# Editing a nanobody against SdhE

The target is the FAD assembly factor SdhE from Rhodobacterales: MKELGPKGEPRETKLRRLKLRSMRRGIKEMDLILGGFATHGLDQLSDAELAVYDEMLSESDHDMYQWASGQAAAPERFAPLIARAVEGSKLF

The starting nanobody binder, numbered sequentially along its chain: EVQLVESGGGLVQPGRSLTLSCAASGSTSTFVAMGWYRQAPGKQRELVAAILFIYTFYADSVKGRFTISRDNAKNSIYLQMNSLRPEDTALYYCARRDLIEDRKIYWGQGTQVTVSS

Every structure and binding effect described here is a computational prediction, not a measurement.

## Trial 1: What does Phe31Leu + Ala33Asn + Leu52Tyr do to the binder?

Result: A large predicted loss against the starting design, which remains the template, the best design so far. There, binder Phe31 lies against target Glu29, Leu32, Ile33 and Leu91, while Ala33 meets target Phe92 and Leu52 meets target Leu91. The variant has no reliable pose, so disruption of this mostly hydrophobic patch is only a plausible explanation.

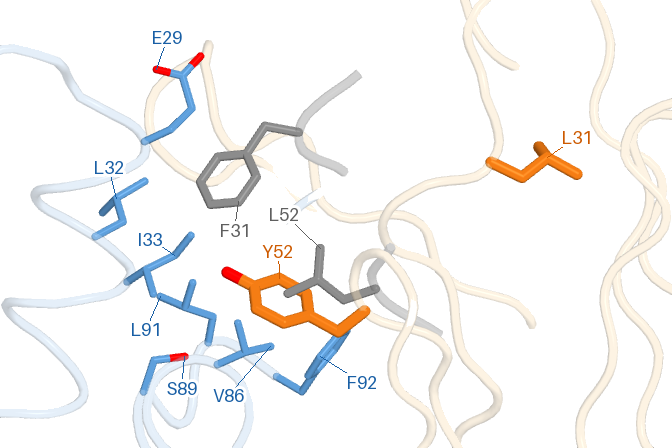
Leu52Tyr and Phe31Leu near target Leu32, Ile33, Leu91 and Phe92, with old side chains gray, new ones orange and target residues blue. Dashes in these pictures mark polar contacts in a single prediction; the discussion ignores those that don't recur across predictions.

## Trial 2: How does Ala33Arg + Phe53Tyr fare?

Result: The pair is predicted to destabilize the complex. Binder Arg33 keeps the contact with target Phe92 and adds a hydrogen bond to the target's Leu91 backbone. Binder Tyr53 hydrogen-bonds to target Tyr65 but loses Phe53's contact with target Ala68. The new bonds may not repay the cost of taking polar groups out of water.

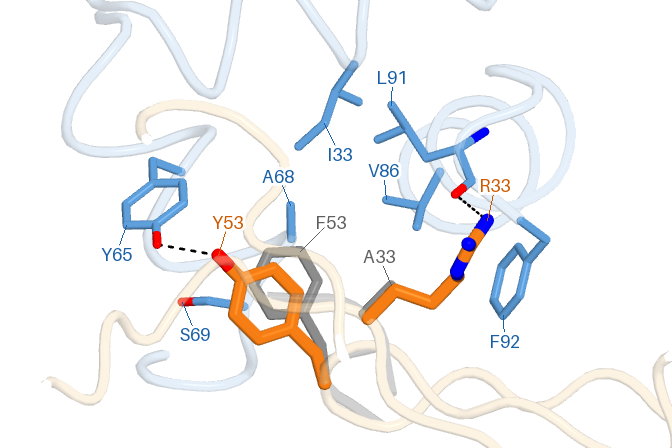
Phe53Tyr and Ala33Arg with target Tyr65, Ala68, Leu91 and Phe92.

## Trial 3: What follows from Thr30Lys + Leu52Phe + Arg103Lys?

Result: Predicted binding is about the same, and the template stays. Binder Phe52 reaches beyond target Leu91 to Val86 and Phe92, and binder Ile54 picks up target Gly70. The lysines give up faint contacts with target Tyr65 and Leu32. Position 52 seems to accept a larger hydrophobic side chain.

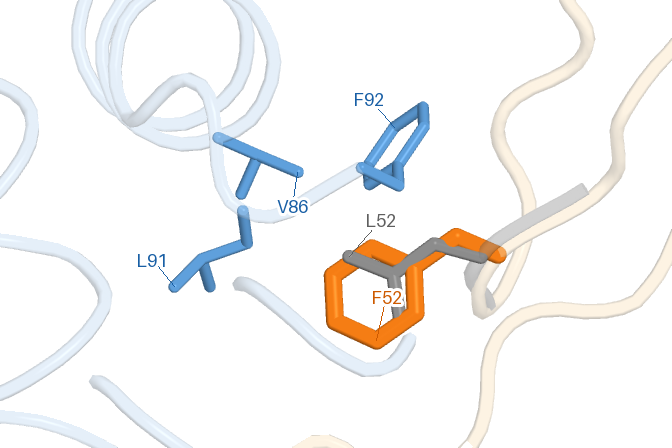
Leu52Phe beside target Val86, Leu91 and Phe92.

## Trial 4: What happens with Phe31Asn + Gly35Glu + Tyr55Phe?

Result: This variant is predicted to bind far worse. It cannot be placed confidently on the target. Binder Asn31 replaces a well-packed ring with a small amide, Glu35 adds charge where glycine had no stable contact, and Phe55 removes the hydroxyl from a ring lying on target Ala83, Val86 and Glu87. Their effects cannot be separated.

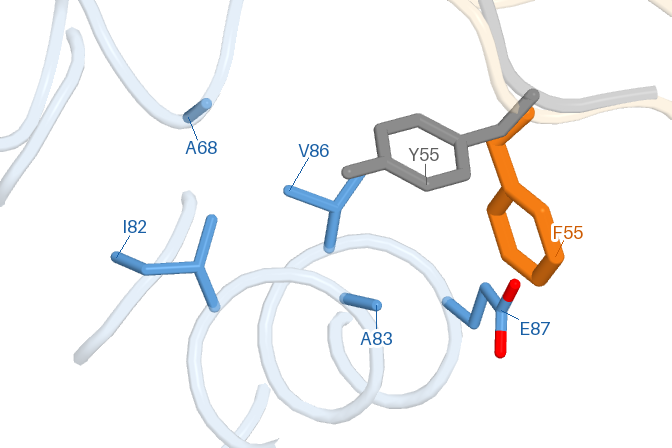
Tyr55Phe laid onto the template's pose, near target Ala83, Val86 and Glu87.

## Trial 5: How does Thr30Ser + Tyr55Asn + Ile100Phe compare?

Result: A predicted loss. Binder Asn55 keeps target Val86 but no longer reaches Ala83 or Glu87, and Ser30 drops a glancing contact with target Tyr65. Binder Phe100 adds target Leu32 to its position's contacts with Lys28 and Glu29. Losing the broad tyrosine ring may outweigh that addition.

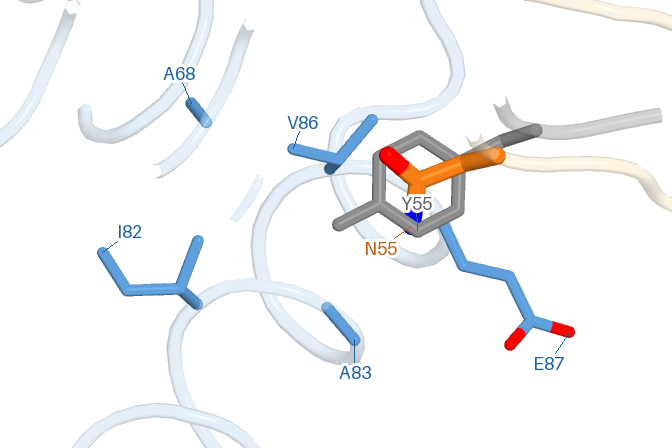
Tyr55Asn with target Ala83, Val86 and Glu87.

## Trial 6: What is the effect of Phe31Trp + Ile100Leu?

Result: The design is predicted to bind worse. Binder Trp31 trades target Leu32 and Leu91 for Tyr65, and Leu100 loses target Lys28. Although new contacts form elsewhere, binder Leu52 leaves target Leu91 and binder Phe53 leaves target Tyr65. The bulky indole may be shifting its neighbors.

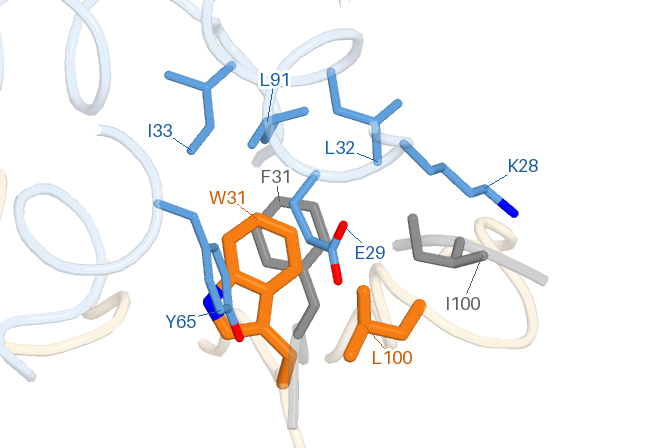
Phe31Trp and Ile100Leu with target Lys28, Glu29, Leu32 and Tyr65.

## Trial 7: Where does Ala33Trp + Tyr55Asn lead?

Result: To a predicted loss. Despite its size, binder Trp33 contacts only target Phe92, as alanine did. Binder Asn55 hydrogen-bonds to the target's Ala83 backbone, but its packing shrinks to Val86. A small polar side chain again looks like a poor substitute for a ring along this helix.

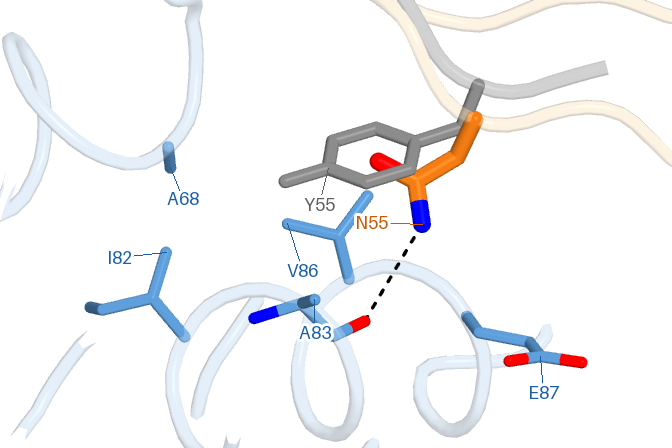
Tyr55Asn beside target Ala83, Val86 and Glu87.

## Trial 8: What does Phe31Arg + Phe53Asn do?

Result: It is predicted to destabilize the complex severely. No dependable pose emerges. In the template, Phe31 covers target Leu32 and Ile33, and Phe53 rests on target Tyr65, Ala68 and Ser69. Charged and polar replacements probably suit these surfaces less well than flat, nonpolar rings.

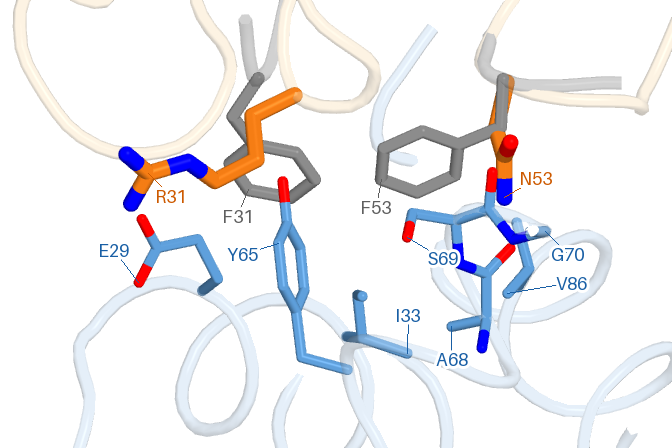
Phe31Arg and Phe53Asn laid onto the template's pose, near target Glu29, Ile33, Tyr65 and Ala68.

## Trial 9: How does Phe53Gln + Tyr55Phe turn out?

Result: The variant is predicted to bind worse. Binder Gln53 retains target Ser69 but loses Tyr65 and Ala68. Binder Phe55 exchanges target Glu87 for Ala68 and Ile82, and Ile54 gains target Gly70. Since position 55 stays well packed, the missing ring at 53 is the likelier cause.

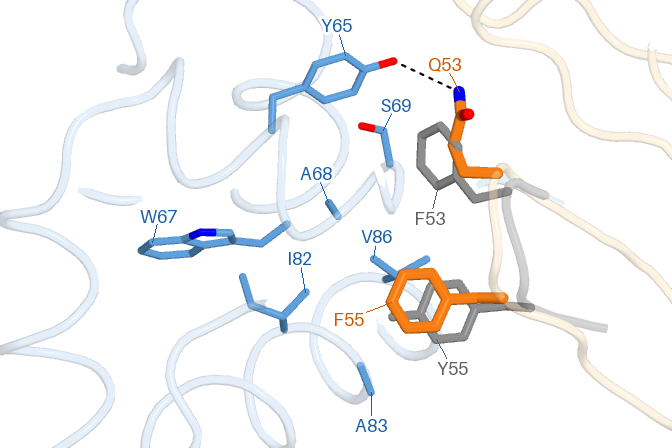
Tyr55Phe and Phe53Gln with target Tyr65, Ala68, Ser69 and Ile82.

## Trial 10: What comes of Leu52Glu + Tyr55Val + Leu99Val?

Result: The predicted loss is large. Template residues Leu52 and Leu99 both lean on target Leu91. Glutamate would put a charge beside that hydrophobic side chain, while the valines shorten the binder's reach at 55 and 99. The variant's placement is too uncertain to confirm this reading.

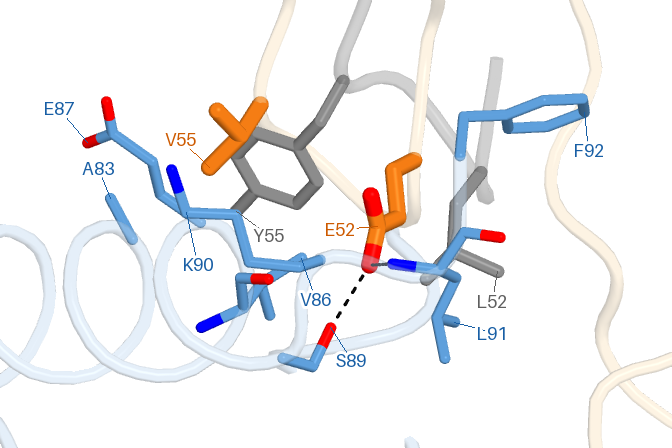
Tyr55Val and Leu52Glu with target Val86, Glu87, Leu91 and Phe92.

## Trial 11: What about Phe31Tyr + Phe53Gly + Tyr55Phe?

Result: This combination is predicted to bind much worse. Its contacts cannot be modelled reliably. The edits at binder positions 31 and 55 only add or remove a hydroxyl, whereas Gly53 deletes the ring facing target Tyr65 and may loosen its loop. That makes glycine the main suspect, though it is not tested alone.

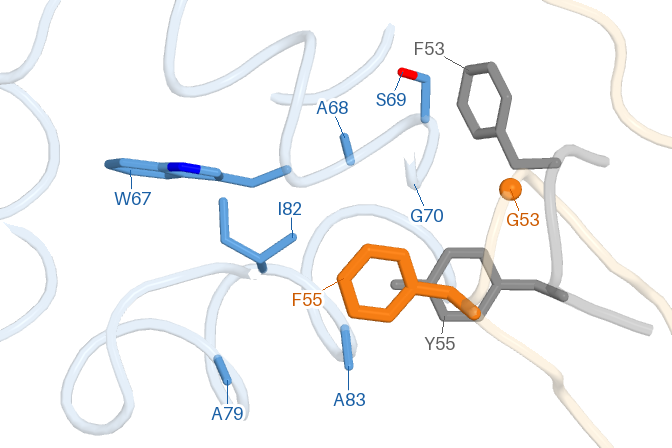
Tyr55Phe and Phe53Gly with target Ala68, Ser69, Ile82 and Ala83.

## Trial 12: How does the binder respond to Thr30Asn + Ala50Leu + Phe53Asn?

Result: With a large predicted loss. Binder Thr30 only grazes target Tyr65 in the template, so the other edits may matter more. Leu50 could crowd target Phe92 where alanine fits, and Asn53 removes aromatic packing. There is no trustworthy pose to check either idea against.

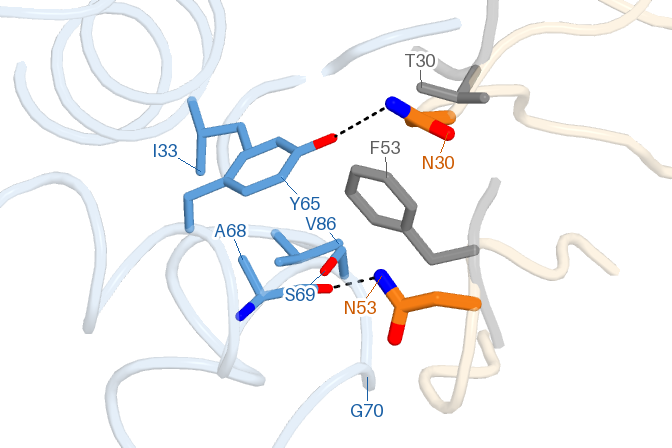
Phe53Asn and Thr30Asn near target Tyr65, Ala68 and Ser69.

## Trial 13: What happens with Phe31His + Leu99Ile?

Result: Essentially no predicted change, so the template is kept. Binder His31 loses phenylalanine's packing and merely brushes target Tyr65, while Ile99 still meets target Leu91. Elsewhere, binder Ile54 gains target Gly70 and binder Phe57 gains target Val86. These may compensate, but the contacts do not fully explain the tolerance.

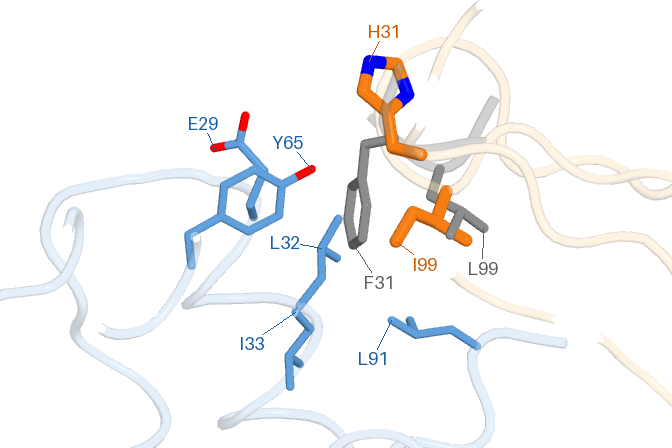
Phe31His and Leu99Ile with target Leu32, Ile33, Tyr65 and Leu91.

## Trial 14: How does Tyr55His + Ile100Leu fare?

Result: A predicted gain, and both edits enter the template. Binder His55 loses target Glu87 but stays on Ala83 and Val86 and hydrogen-bonds to the target's Ala68 backbone. Binder Leu100 meets target Lys28 and Glu29, as isoleucine did. Histidine may help by combining a packing ring with a polar bond, although neither edit is isolated.

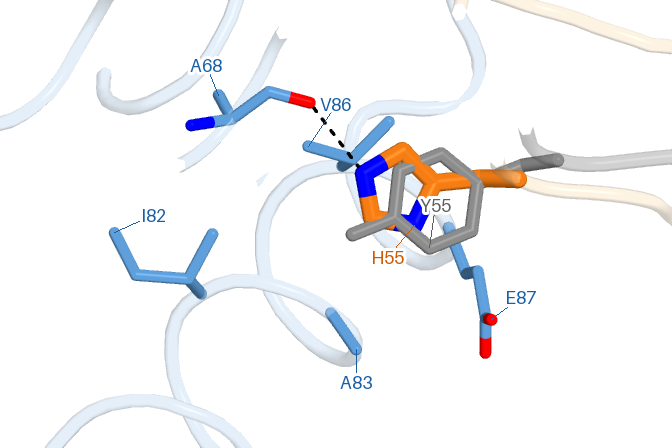
Tyr55His with target Ala68, Ala83, Val86 and Glu87.

## Trial 15: What follows from Ala33Val + Ile54Val + His55Tyr?

Result: The set is predicted to stabilize the complex and is carried forward. Restored binder Tyr55 trades the backbone bond for contact with target Glu87. Binder Val33 stays on target Phe92, now joined by binder Leu52, while Val54 lets go of target Gly70. Closer packing around Phe92 may contribute, and histidine at 55 is evidently dispensable.

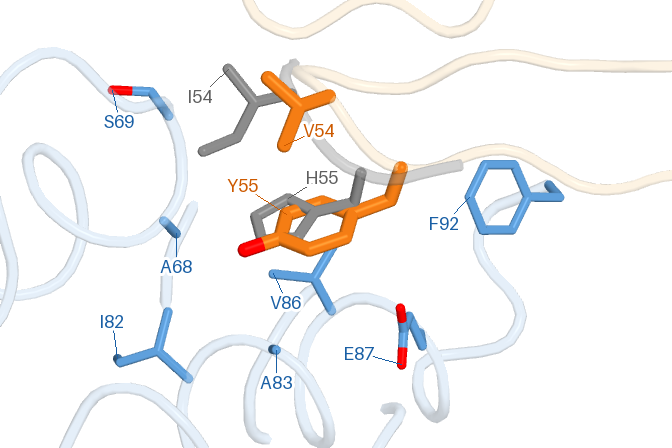
His55Tyr and Ile54Val with target Ala68, Ala83, Val86 and Glu87.

## Trial 16: What is the effect of Phe53Trp + Tyr55Lys?

Result: A large predicted loss. Binder Trp53 adds target Ile33 and Val86 and a hydrogen bond to target Tyr65. However, binder Lys55 keeps only target Val86, which binder Leu52 now loses. Tryptophan may displace its neighbor, and flexible lysine probably covers the helix less well than tyrosine.

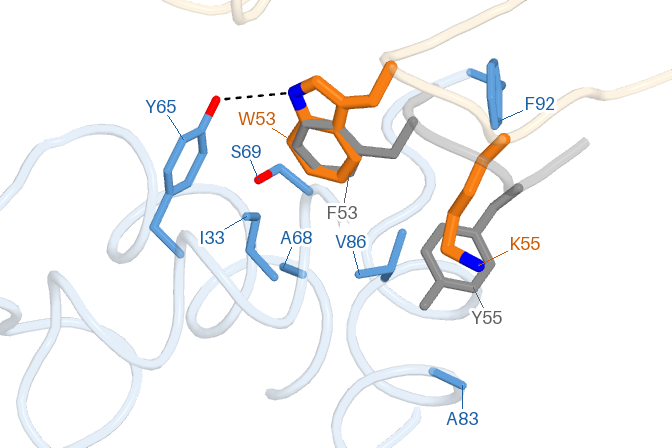
Phe53Trp and Tyr55Lys with target Ile33, Tyr65, Ala83 and Val86.

## Trial 17: How does Ile51Trp + Leu52Val + Phe53Asn compare?

Result: It is predicted to bind far worse than the template. No convincing pose is found. Binder Trp51 adds bulk where isoleucine only skims target Phe92, Val52 shortens a side chain spanning target Val86, Leu91 and Phe92, and Asn53 removes the ring on target Tyr65. Together they may undo the fit of the binder's CDR2 loop.

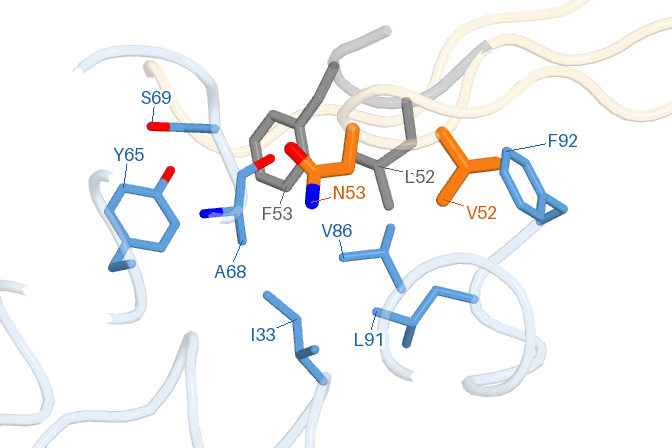
Phe53Asn and Leu52Val laid onto the template's pose, near target Tyr65, Val86, Leu91 and Phe92.

## Trial 18: What does Val33Ala + Phe57Lys do?

Result: The variant is predicted to bind better and becomes the template. Binder Lys57 keeps Phe57's contact with target Phe92, adds target Glu87 and hydrogen-bonds to both backbones. Binder Ala33 touches target Phe92 more lightly than valine did. Lysine's long chain and terminal amine plausibly supply both packing and bonds to exposed carbonyls, though the gain belongs to the pair.

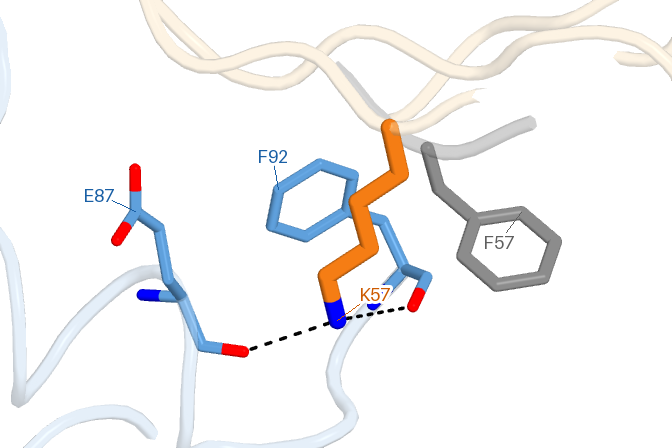
Phe57Lys with target Glu87 and Phe92.

## The overall best design

The best design carries Ile54Val + Phe57Lys + Ile100Leu and is predicted to bind far better than the start, with a confidently modelled interface.

Its sequence: EVQLVESGGGLVQPGRSLTLSCAASGSTSTFVAMGWYRQAPGKQRELVAAILFVYTKYADSVKGRFTISRDNAKNSIYLQMNSLRPEDTALYYCARRDLLEDRKIYWGQGTQVTVSS

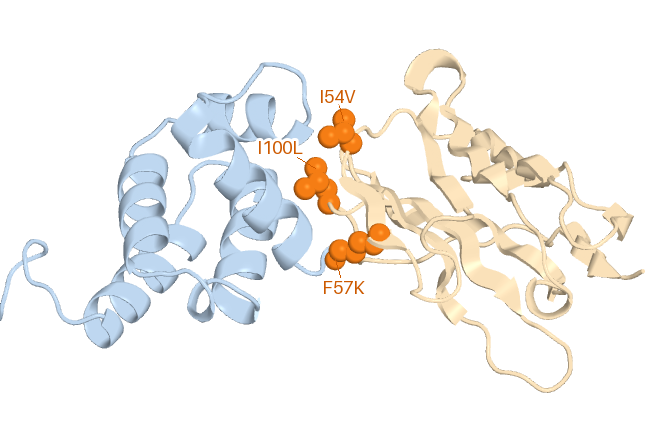
The whole final complex, with the target pale blue, the binder pale orange and side chains that differ from the start as orange spheres.

## What SdhE wants from a binder

The predictions favor aromatic rings against the target's helices: binder Phe31 on target Glu29, Leu32 and Ile33, Phe53 on target Tyr65, Ala68 and Ser69, and Tyr55 on target Ala83, Val86 and Glu87. Every variant replacing Phe53 fares worse, although always with other edits present. Histidine appears acceptable at 31 and 55.

Around target Leu91 and Phe92, they favor hydrophobic side chains at binder positions 52 and 99, with backbone hydrogen bonds nearby. In the best design, binder Lys57 bonds to target Glu87 and Phe92, and binder Arg97 to target Leu91. Binder position 33 seems best kept small and nonpolar, while aliphatic Leu100 covers target Lys28 and Glu29.

The predictions disfavor combinations that put charged or small polar side chains at binder positions 31, 52, 53 or 55, or tryptophan at 31, 33 or 53. New hydrogen bonds accompany predicted gains only where the surrounding packing largely survives.